The nanobody covers a largely hydrophobic patch on a DUF4269 domain-containing protein from Cytophagales. Leucines from helices and an adjoining loop form much of this surface, with charged side chains and accessible backbone groups alongside them. All structures and effects on binding described here come from calculation rather than experiment.

Target sequence: MIDFLNLAYLRNGSAPQQLAFRELVHLRLMERLARWDPLLVGTVPIGIDVSGSDLDVICEVDDFEEFAQVVERFYGQQPAFCLTHKKIRDRWCIVASFQGEHFPVELFGQAVPTQGQYAYRHMLVEHRLLEELGDAFRQQIVALKKAGYKTEPAFAKVLGLEGDPYEILLSLEK

Starting nanobody: QVQLVETGGGLVQPGGSLRLSCTASGFTIIGKLMTWYRQAPGKQRELVAVISPSGNTANYTDSVRGRFTISRDNTKNMVYLQMNSLKPEDTAVYYCNVLFGDSWGQGTQVTVSS

Structure prediction before any mutation:
């Protein structure tokens, strides 16, 4: 099983994964945000990215103003920089986005340990499904994503699951 | 107590067919993704097929697609695997389970040999 808690797996991975590694190193993103326990999640780590996929980094953030000041200081000059506060499922979070050299980048902060956030937990379930069901299943997921589906809805559709995809996929968690 | 009982295995010639059955007891299969796995001698257990809770959607690994069909009967708490065009490489012990389940039955032996 891949250790997603460090970036080593990206170095020798697919072309997009190697490019993601170089982008994160160039931005010094994991280093600069280290005190917020940053974790790369989303489609690139598990090999279901499509054209236009972003790099998603989640963080454990209690003090949103401090996080915002640091993120703005380091990345506020990046193209398309935007930072917003919003409430998702009754929990405040902070979202920063900007354009990197090769990828759009999204930073997500919430007062939850990163290994307990939905994005990481979804990624682990999705990775296990991809490993066990193989390439034909992976290709079906990628095809739906190219057609505009979000990741969790795509998994639910291919598996024939009904209900809220974001909750039903977590029910497969071990 | 959770039990899964697989039946229907046997010896068959290449090109032949078999139908496996799985009876679940101690829990309901309603609402669950159900699977067939197989384990060949000296190999790890591998997923073969998965079927949605309604029975309307199935996914297969490449090695069996087009030859095997998974189905279910929620009223009888049963899962089935129809295996057509059998090949020697299909020789294995076959197991049913809930997807990602860790309670296993004894399985049913399928042997494809001329």
């Amino acid at each position: 099983m891949i250790d997603f808690l460090n970036l080593a797996y990206l170095r020798n991975g697919s072309a997009p994964q190697q490019l993601a590694f170089r982008e994160l190193v160039h931005l010094r993103l994991m280093e600069r945000l280290a005190r917020w326990d940053p974790l790369l999640v989303g489609t690139v780590p598990i090999g279901i990215d499509v054209s236009g996929s972003d790099l998603d980094v989640i963080c454990e953030v209690d003090d949103f103003e401090e996080f915002a000041q640091v993120v703005e200081r380091f990345y506020g000059q990046q193209p398309a920089f935007c930072l917003t506060h919003k409430k998702i499922r009754d929990r405040w979070c902070i979202v920063a986005s900007f354009q990197g050299e090769h990828f759009p980048v999204e930073l997500f902060g919430q007062a939850v340990p990163t290994q307990g956030q939905y994005a990481y937990r979804h990624m682990l379930v999705e990775h296990r499904l991809l490993e066990e069901l193989g390439d034909a299943f992976r290709q079906q997921i990628v095809a739906l994503k190219k057609a505009g589906y979000k990741t969790e809805p795509a998994f639910a559709k291919v598996l024939g699951l009904e209900g809220d995809p974001y909750e039903i996929l977590l029910s497969l968690e071990k | 107590q959770v039990q899964l009982v697989e039946t229907g295995g046997g010896l068959v010639q290449p090109g032949g067919s078999l139908r496996l059955s799985c009876t679940a007891s101690g829990f309901t299969i309603i609402g669950k993704l159900m699977t067939w796995y197989r384990q060949a001698p000296g190999k790890q257990r591998e997923l073969v097929a998965v079927i949605s809770p309604s029975g309307n959607t199935a996914n297969y690994t490449d090695s069996v697609r087009g030859r095997f069909t998974i189905s279910r009967d929620n009223t009888k708490n049963m899962v089935y695997l129809q295996m057509n065009s059998l090949k020697p490489e299909d020789t294995a012990v076959y197991y049913c389970n809930v997807l990602f389940g860790d309670s296993w039955g004894q399985g049913t032996q399928v042997t494809v040999s001329s």

The binder ends at residue 114, so every higher number belongs to the target. At the start, Leu33 in CDR1 rests against target Leu161 and Leu172. CDR2 covers Leu133 and the stretch from Val158 to Leu161, while framework residues Tyr37 and Leu47 meet Glu132. In CDR3, Leu99 and Phe100 share Leu172, and Asp102 forms a salt bridge with Lys174. Each design is built on the best so far, the incumbent, and judged against it.

The first design combines Ser52→Val and Thr57→Arg in CDR2 and is a much poorer predicted binder. Ser52 lies against target Gly160, and Thr57 against Leu159 and Gly160. Valine shifts to Leu159, and arginine hydrogen-bonds to the backbone of Lys157 and Val158. Binder Asn59 meanwhile loses its own bond to Val158, so the arginine may be displacing a useful interaction.

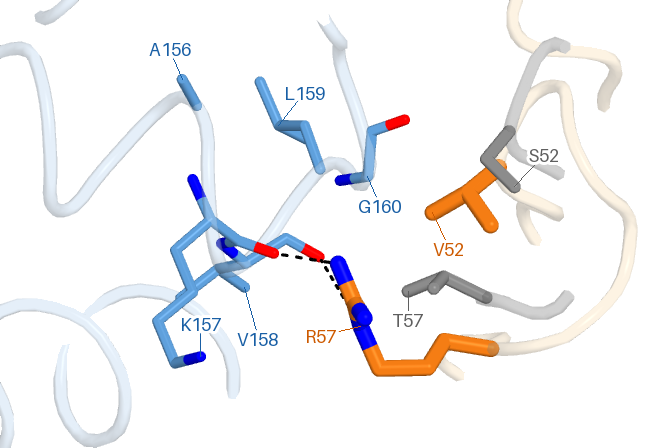
Ser52→Val and Thr57→Arg beside target Lys157 to Gly160, with old side chains gray, new ones orange and target residues blue. Dashes in these pictures mark polar contacts in a single prediction; the text counts only contacts that most of the models share.

Val50→Thr with Asp102→Ala is expected to reduce affinity. Val50 in CDR2 sits against target Leu133, which the similarly sized but more polar threonine only grazes. Alanine gives up the salt bridge to Lys174, and binder Leu33 moves from Leu172 to Leu159. Either the looser hydrophobic fit or the missing charge could be responsible.

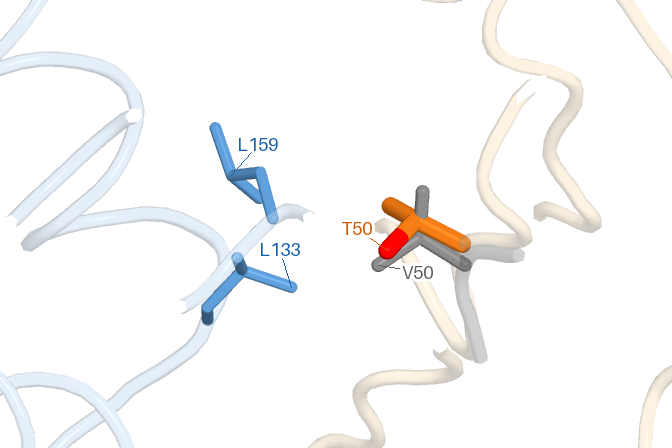
Val50→Thr with target Leu133 and Leu159.

Pairing Pro53→Leu with Asn59→Arg is predicted to be severely damaging. Leucine keeps the proline's contact with target Leu161. Arginine lies along Phe137 and Val158 and bonds to Gln140, but does not reproduce the asparagine's backbone hydrogen bond. Binder Leu33, Thr57 and Phe100 also lose leucine contacts, suggesting that the larger CDR2 side chains disturb the fit well beyond their own positions.

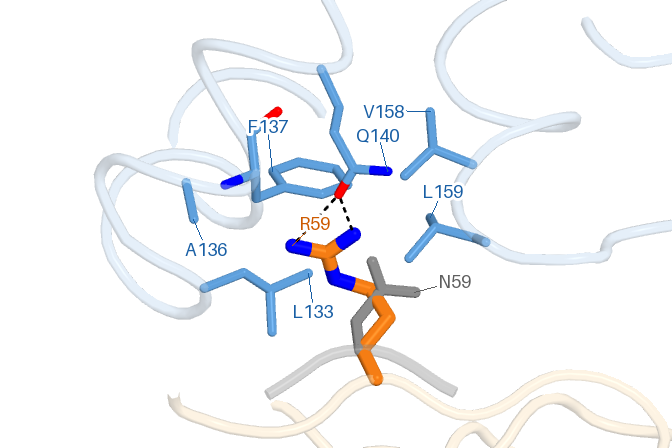
Asn59→Arg among target Phe137, Gln140 and Val158.

A design carrying Ser52→Asn and Thr57→Ile outperforms the starting nanobody in silico. Asn52 stays against target Gly160, as serine does, and adds a hydrogen bond to its backbone. Ile57 also touches Gly160, though without the threonine's contact to Leu159. Glycine leaves its backbone accessible to an amide, so the new bond is a plausible source of the gain, but the two replacements are not tested apart. Both are carried forward in the new incumbent.

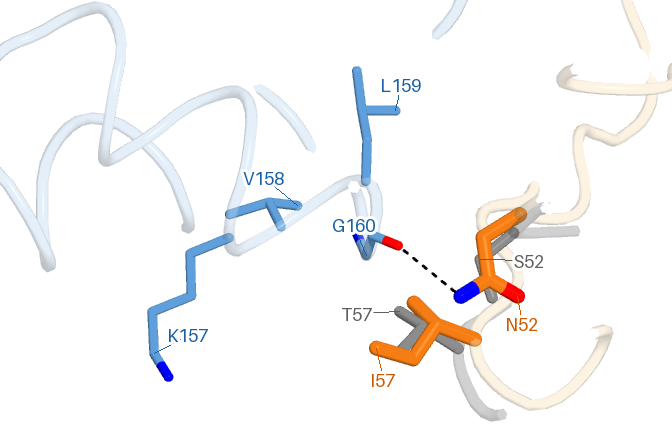
Ser52→Asn and Thr57→Ile next to target Leu159 and Gly160.

Leu33→His together with Val50→Thr brings a large predicted loss. In the incumbent, Leu33 meets target Leu161 and Leu172, and Val50 meets Leu133. The variant cannot be placed reliably on the target, so its contacts are unknown. Both replacements put polar groups where leucines must be covered, which may be the difficulty.

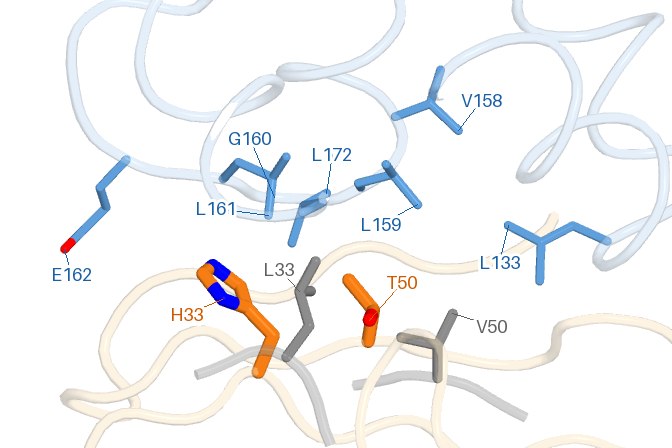
Leu33→His and Val50→Thr with target Leu133, Leu161 and Leu172.

With Leu33→Met and Pro53→Val, the nanobody is a far poorer predicted binder. Methionine keeps target Leu161 but exchanges Leu172 for Leu159, and valine makes no lasting contact where proline touches Leu161. Hydrophobic character alone seems insufficient here. The branched shape of leucine, the backbone constraint of proline, or both may matter.

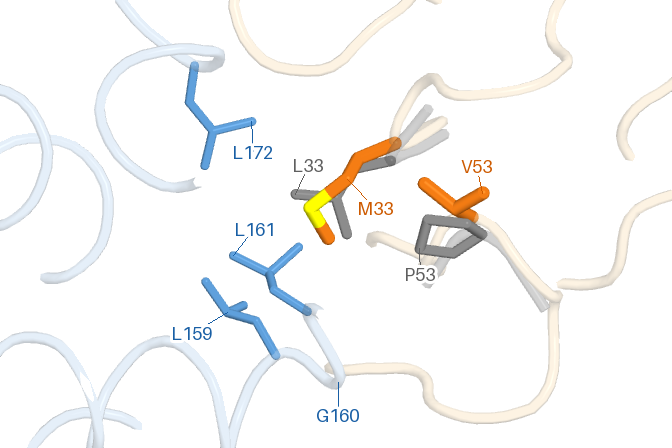
Leu33→Met and Pro53→Val near target Leu159, Leu161 and Leu172.

Ile57→Gln and Phe100→Val are predicted to be tolerated, leaving affinity about the same. Glutamine retains the contact with target Gly160 and adds hydrogen bonds to the backbone of Lys157 and Val158. The incumbent's Phe100 touches Arg128, Leu129, Glu132, Leu172 and Lys174, and bonds to Lys174 through its own backbone, whereas valine reaches only Leu172. A gain in CDR2 may offset a loss in CDR3, or neither may matter much. The incumbent stays.

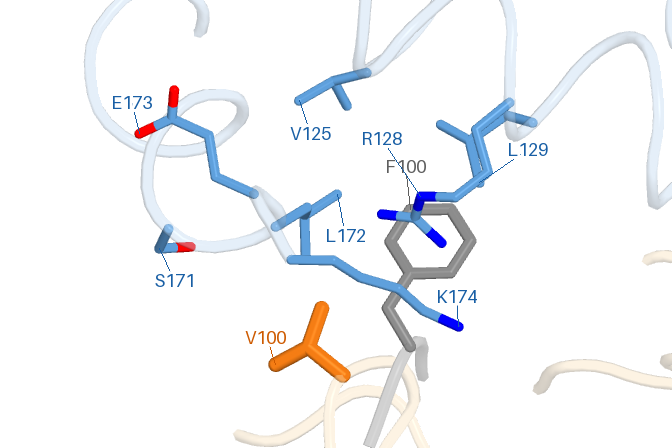
Phe100→Val with target Arg128, Leu129, Leu172 and Lys174.

The combination of Leu33→Phe and Val50→Tyr underperforms in silico. Phenylalanine keeps target Leu161 and Leu172 and adds Leu159, while tyrosine remains on Leu133. New hydrogen bonds appear elsewhere, but binder Leu47, Asn52 and Pro53 no longer fit against Glu132, Gly160 and Leu161, respectively. The rings may be too bulky to let their neighbours settle as before.

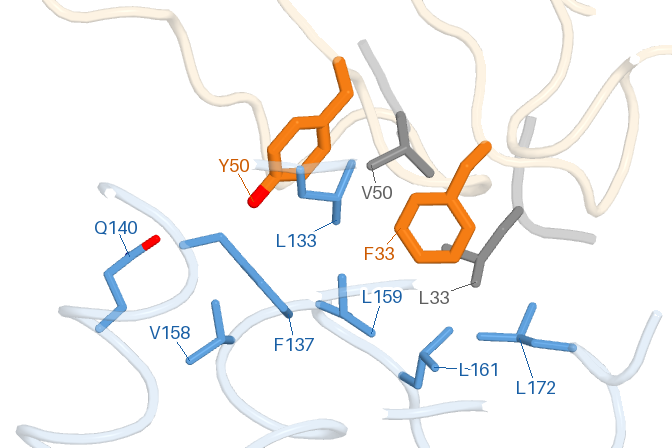
Leu33→Phe and Val50→Tyr among target Leu133, Leu159, Leu161 and Leu172.

Asn59→Ala plus Asp102→Ser is expected to reduce affinity sharply. In the incumbent, Asn59 lies against target Leu133 and Phe137 and hydrogen-bonds to the Val158 backbone. Alanine merely brushes Leu133, and binder Thr61 loses its hold on that residue. Ser102 has no stable partner, but Asp102 is already only in marginal contact with Lys174 in this incumbent, which makes position 59 the likelier cause.

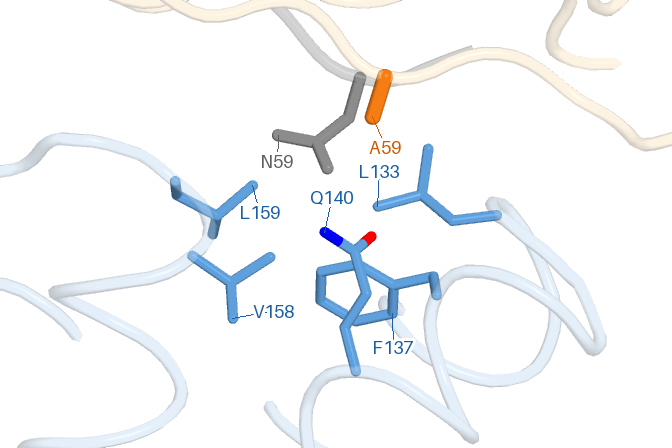
Asn59→Ala with target Leu133, Phe137 and Val158.

Introducing Asn59→Asp and Gly101→Arg gives a large predicted loss. Neither new side chain engages the target steadily, although the glycine had only a faint contact with Lys174 to lose. Aspartate resembles asparagine in shape but cannot donate a hydrogen bond to a backbone carbonyl, and its charge is probably unwelcome beside Leu133 and Phe137. Binder Asn52 also switches its backbone bond from Gly160 to Leu159, and Leu33 leaves Leu161.

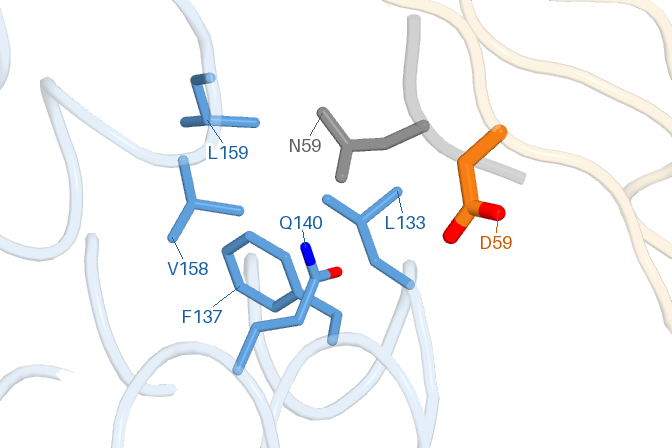
Asn59→Asp near target Leu133, Phe137 and Val158.

Leu33→Phe returns alongside Pro53→Gly, and the design underperforms badly in silico. The ring now touches target Leu159 and Leu161 but misses Leu172, and glycine abandons the proline's contact with Leu161. Binder Leu47, Asn52 and Thr61 lose packing too. Extra bulk in CDR1 and a more flexible CDR2 could both contribute.

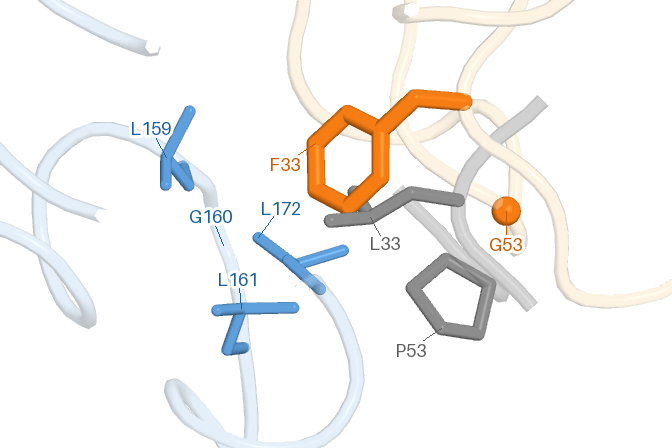
Leu33→Phe and Pro53→Gly beside target Leu159, Leu161 and Leu172.

Asn59→Ser with Gly101→Ala makes a poorer predicted binder. Serine only skims target Gln140, with neither the asparagine's packing on Leu133 and Phe137 nor its bond to Val158. Ala101 finds no steady partner, and binder Thr61 again parts from Leu133. Serine can donate a hydrogen bond, but it appears too short to make this one.

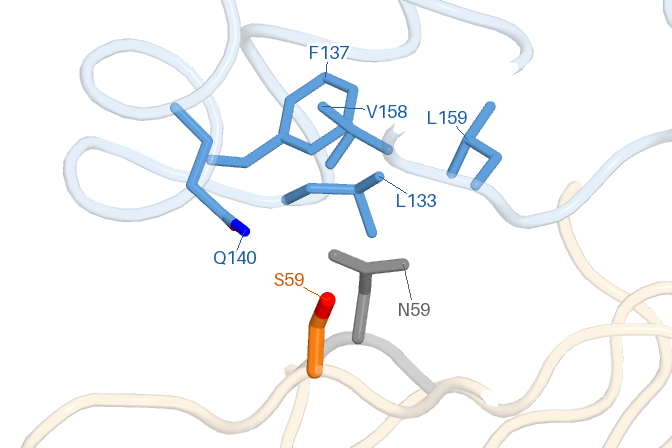
Asn59→Ser with target Phe137, Gln140 and Val158.

The replacements Ile57→Lys and Asn59→Ile are predicted to be damaging. Lysine leaves target Gly160 and bonds to the backbone of Lys157 and Val158. Ile59 fits against Phe137, Val158 and Leu159, but its side chain cannot hydrogen-bond. Target Leu133 loses contact with binder positions 50, 59 and 61, so the new interactions may come at the price of uncovering that leucine.

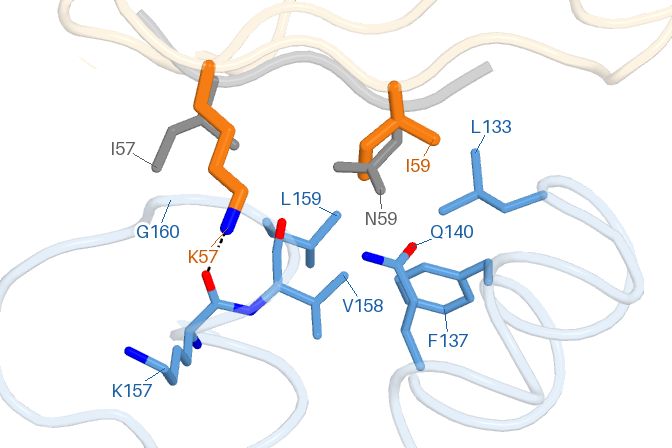
Ile57→Lys and Asn59→Ile among target Leu133, Phe137, Lys157 and Val158.

Leu33→Trp combined with Phe100→Ala is expected to reduce affinity greatly. No dependable bound arrangement emerges, so only the old contacts offer clues. Tryptophan may crowd the space that leucine occupies by target Leu161 and Leu172, while alanine removes the ring that spans Arg128, Leu129 and their neighbours.

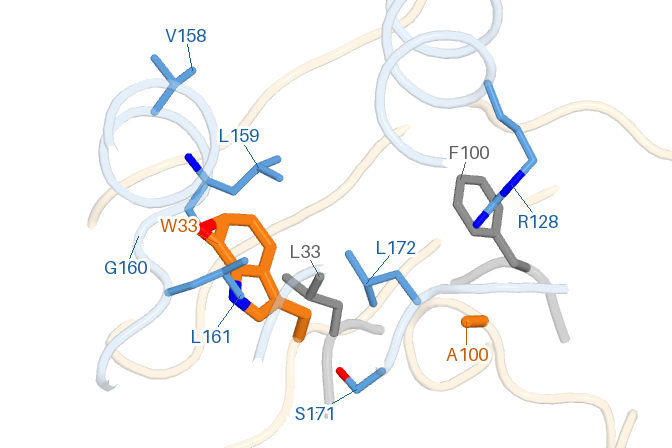
Leu33→Trp and Phe100→Ala with target Arg128, Leu161 and Leu172.

A design with Asn52→Phe and Phe100→Trp is a much poorer predicted binder. Its position on the target is too uncertain to assign contacts. Phenylalanine at 52 cannot supply the side-chain hydrogen bond to target Gly160, and tryptophan needs more room than the ring it replaces, but neither explanation can be confirmed.

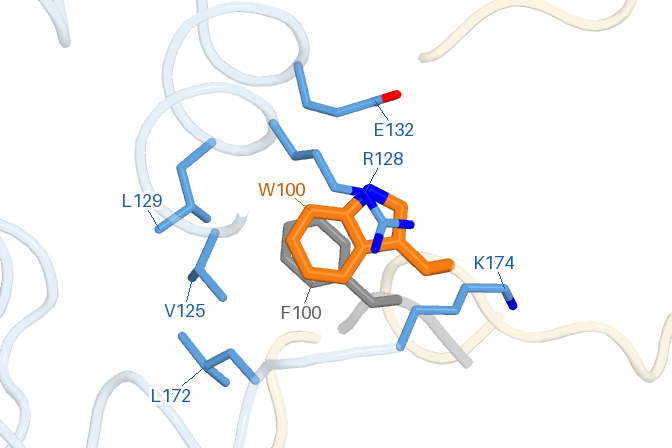
Phe100→Trp near target Arg128, Leu129, Glu132 and Lys174.

Asn52→Lys and Phe100→Ile together produce a steep predicted loss. Here too the complex cannot be modelled with confidence. Since valine at 100 is tolerated in the company of Gln57, suspicion falls more on the long, charged lysine that replaces the compact amide at target Gly160, although isoleucine is not cleared.

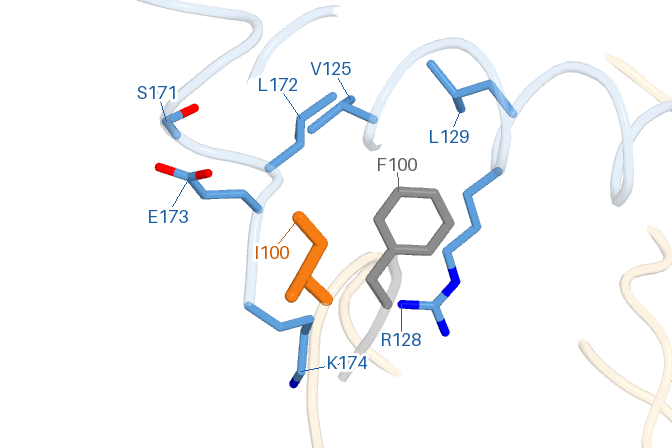
Phe100→Ile, laid onto the incumbent's pose, with target Arg128, Leu129, Leu172 and Lys174.

Leu99→Tyr with Phe100→Tyr is expected to enhance affinity. Where Leu99 touches only target Leu172, Tyr99 keeps that contact, extends to Leu129 and Glu132, and hydrogen-bonds to Glu132. Tyr100 takes a narrower role than the phenylalanine, lying against Arg128 and Lys174 without the backbone bond. In the framework, Asp62 gains contact with Gly134 as Thr61 leaves Leu133. Tyrosine probably suits this boundary because its ring can cover leucines while its hydroxyl meets charged neighbours. The predicted gain belongs to the pair, and both are kept.

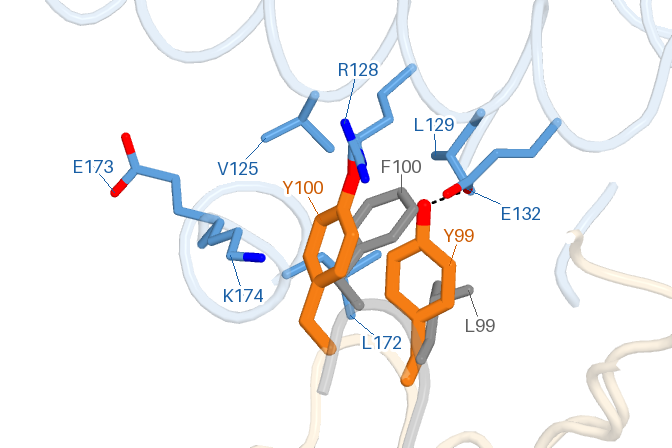
Leu99→Tyr and Phe100→Tyr among target Arg128, Leu129, Glu132, Leu172 and Lys174.

The best design overall carries Ser52→Asn, Thr57→Ile, Leu99→Tyr and Phe100→Tyr, and is a better predicted binder than the starting nanobody, with a confidently modelled interface.

Final nanobody: QVQLVETGGGLVQPGGSLRLSCTASGFTIIGKLMTWYRQAPGKQRELVAVINPSGNIANYTDSVRGRFTISRDNTKNMVYLQMNSLKPEDTAVYYCNVYYGDSWGQGTQVTVSS

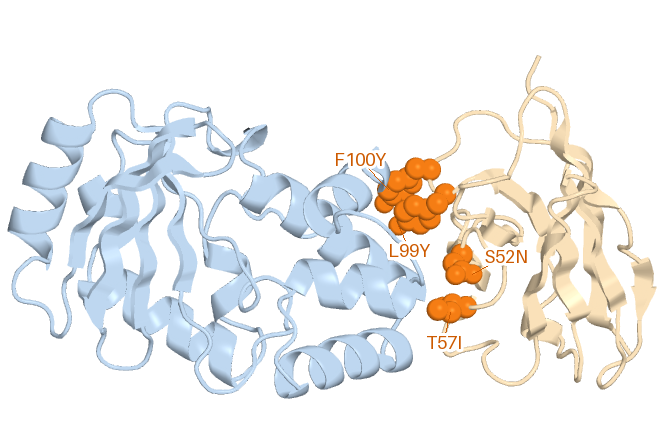
The whole final complex, with the target pale blue, the binder pale orange and the side chains that differ from the start as orange spheres.

For this target, the predictions favor moderately sized hydrophobic side chains over the leucine patch: Leu33 on Leu161 and Leu172, Val50 and Leu47 on Leu133, and Pro53 on Leu161. They favor neutral amides where the target offers backbone, with Asn52 bonding to Gly160 and Asn59 to Val158. At the charged edge they favor tyrosines at 99 and 100, the first bridging Leu129, Glu132 and Leu172 and the second lying against Arg128 and Lys174. Framework Asp62 and Arg65 extend the interface over target Gly134 to Ala136.

Positions 57 and 100 show some latitude, as glutamine and valine are tolerated there together, but both designs with a positive charge at 57 underperform in silico. So does every design that replaces Leu33, Val50, Pro53 or Asn59, or that removes Asn52 once it is present. Because the replacements all come in pairs, these are patterns rather than verdicts on single residues. They argue against polar or bulky groups over the leucines and against giving up the Asn59 backbone bond, even for a replacement that makes new contacts of its own.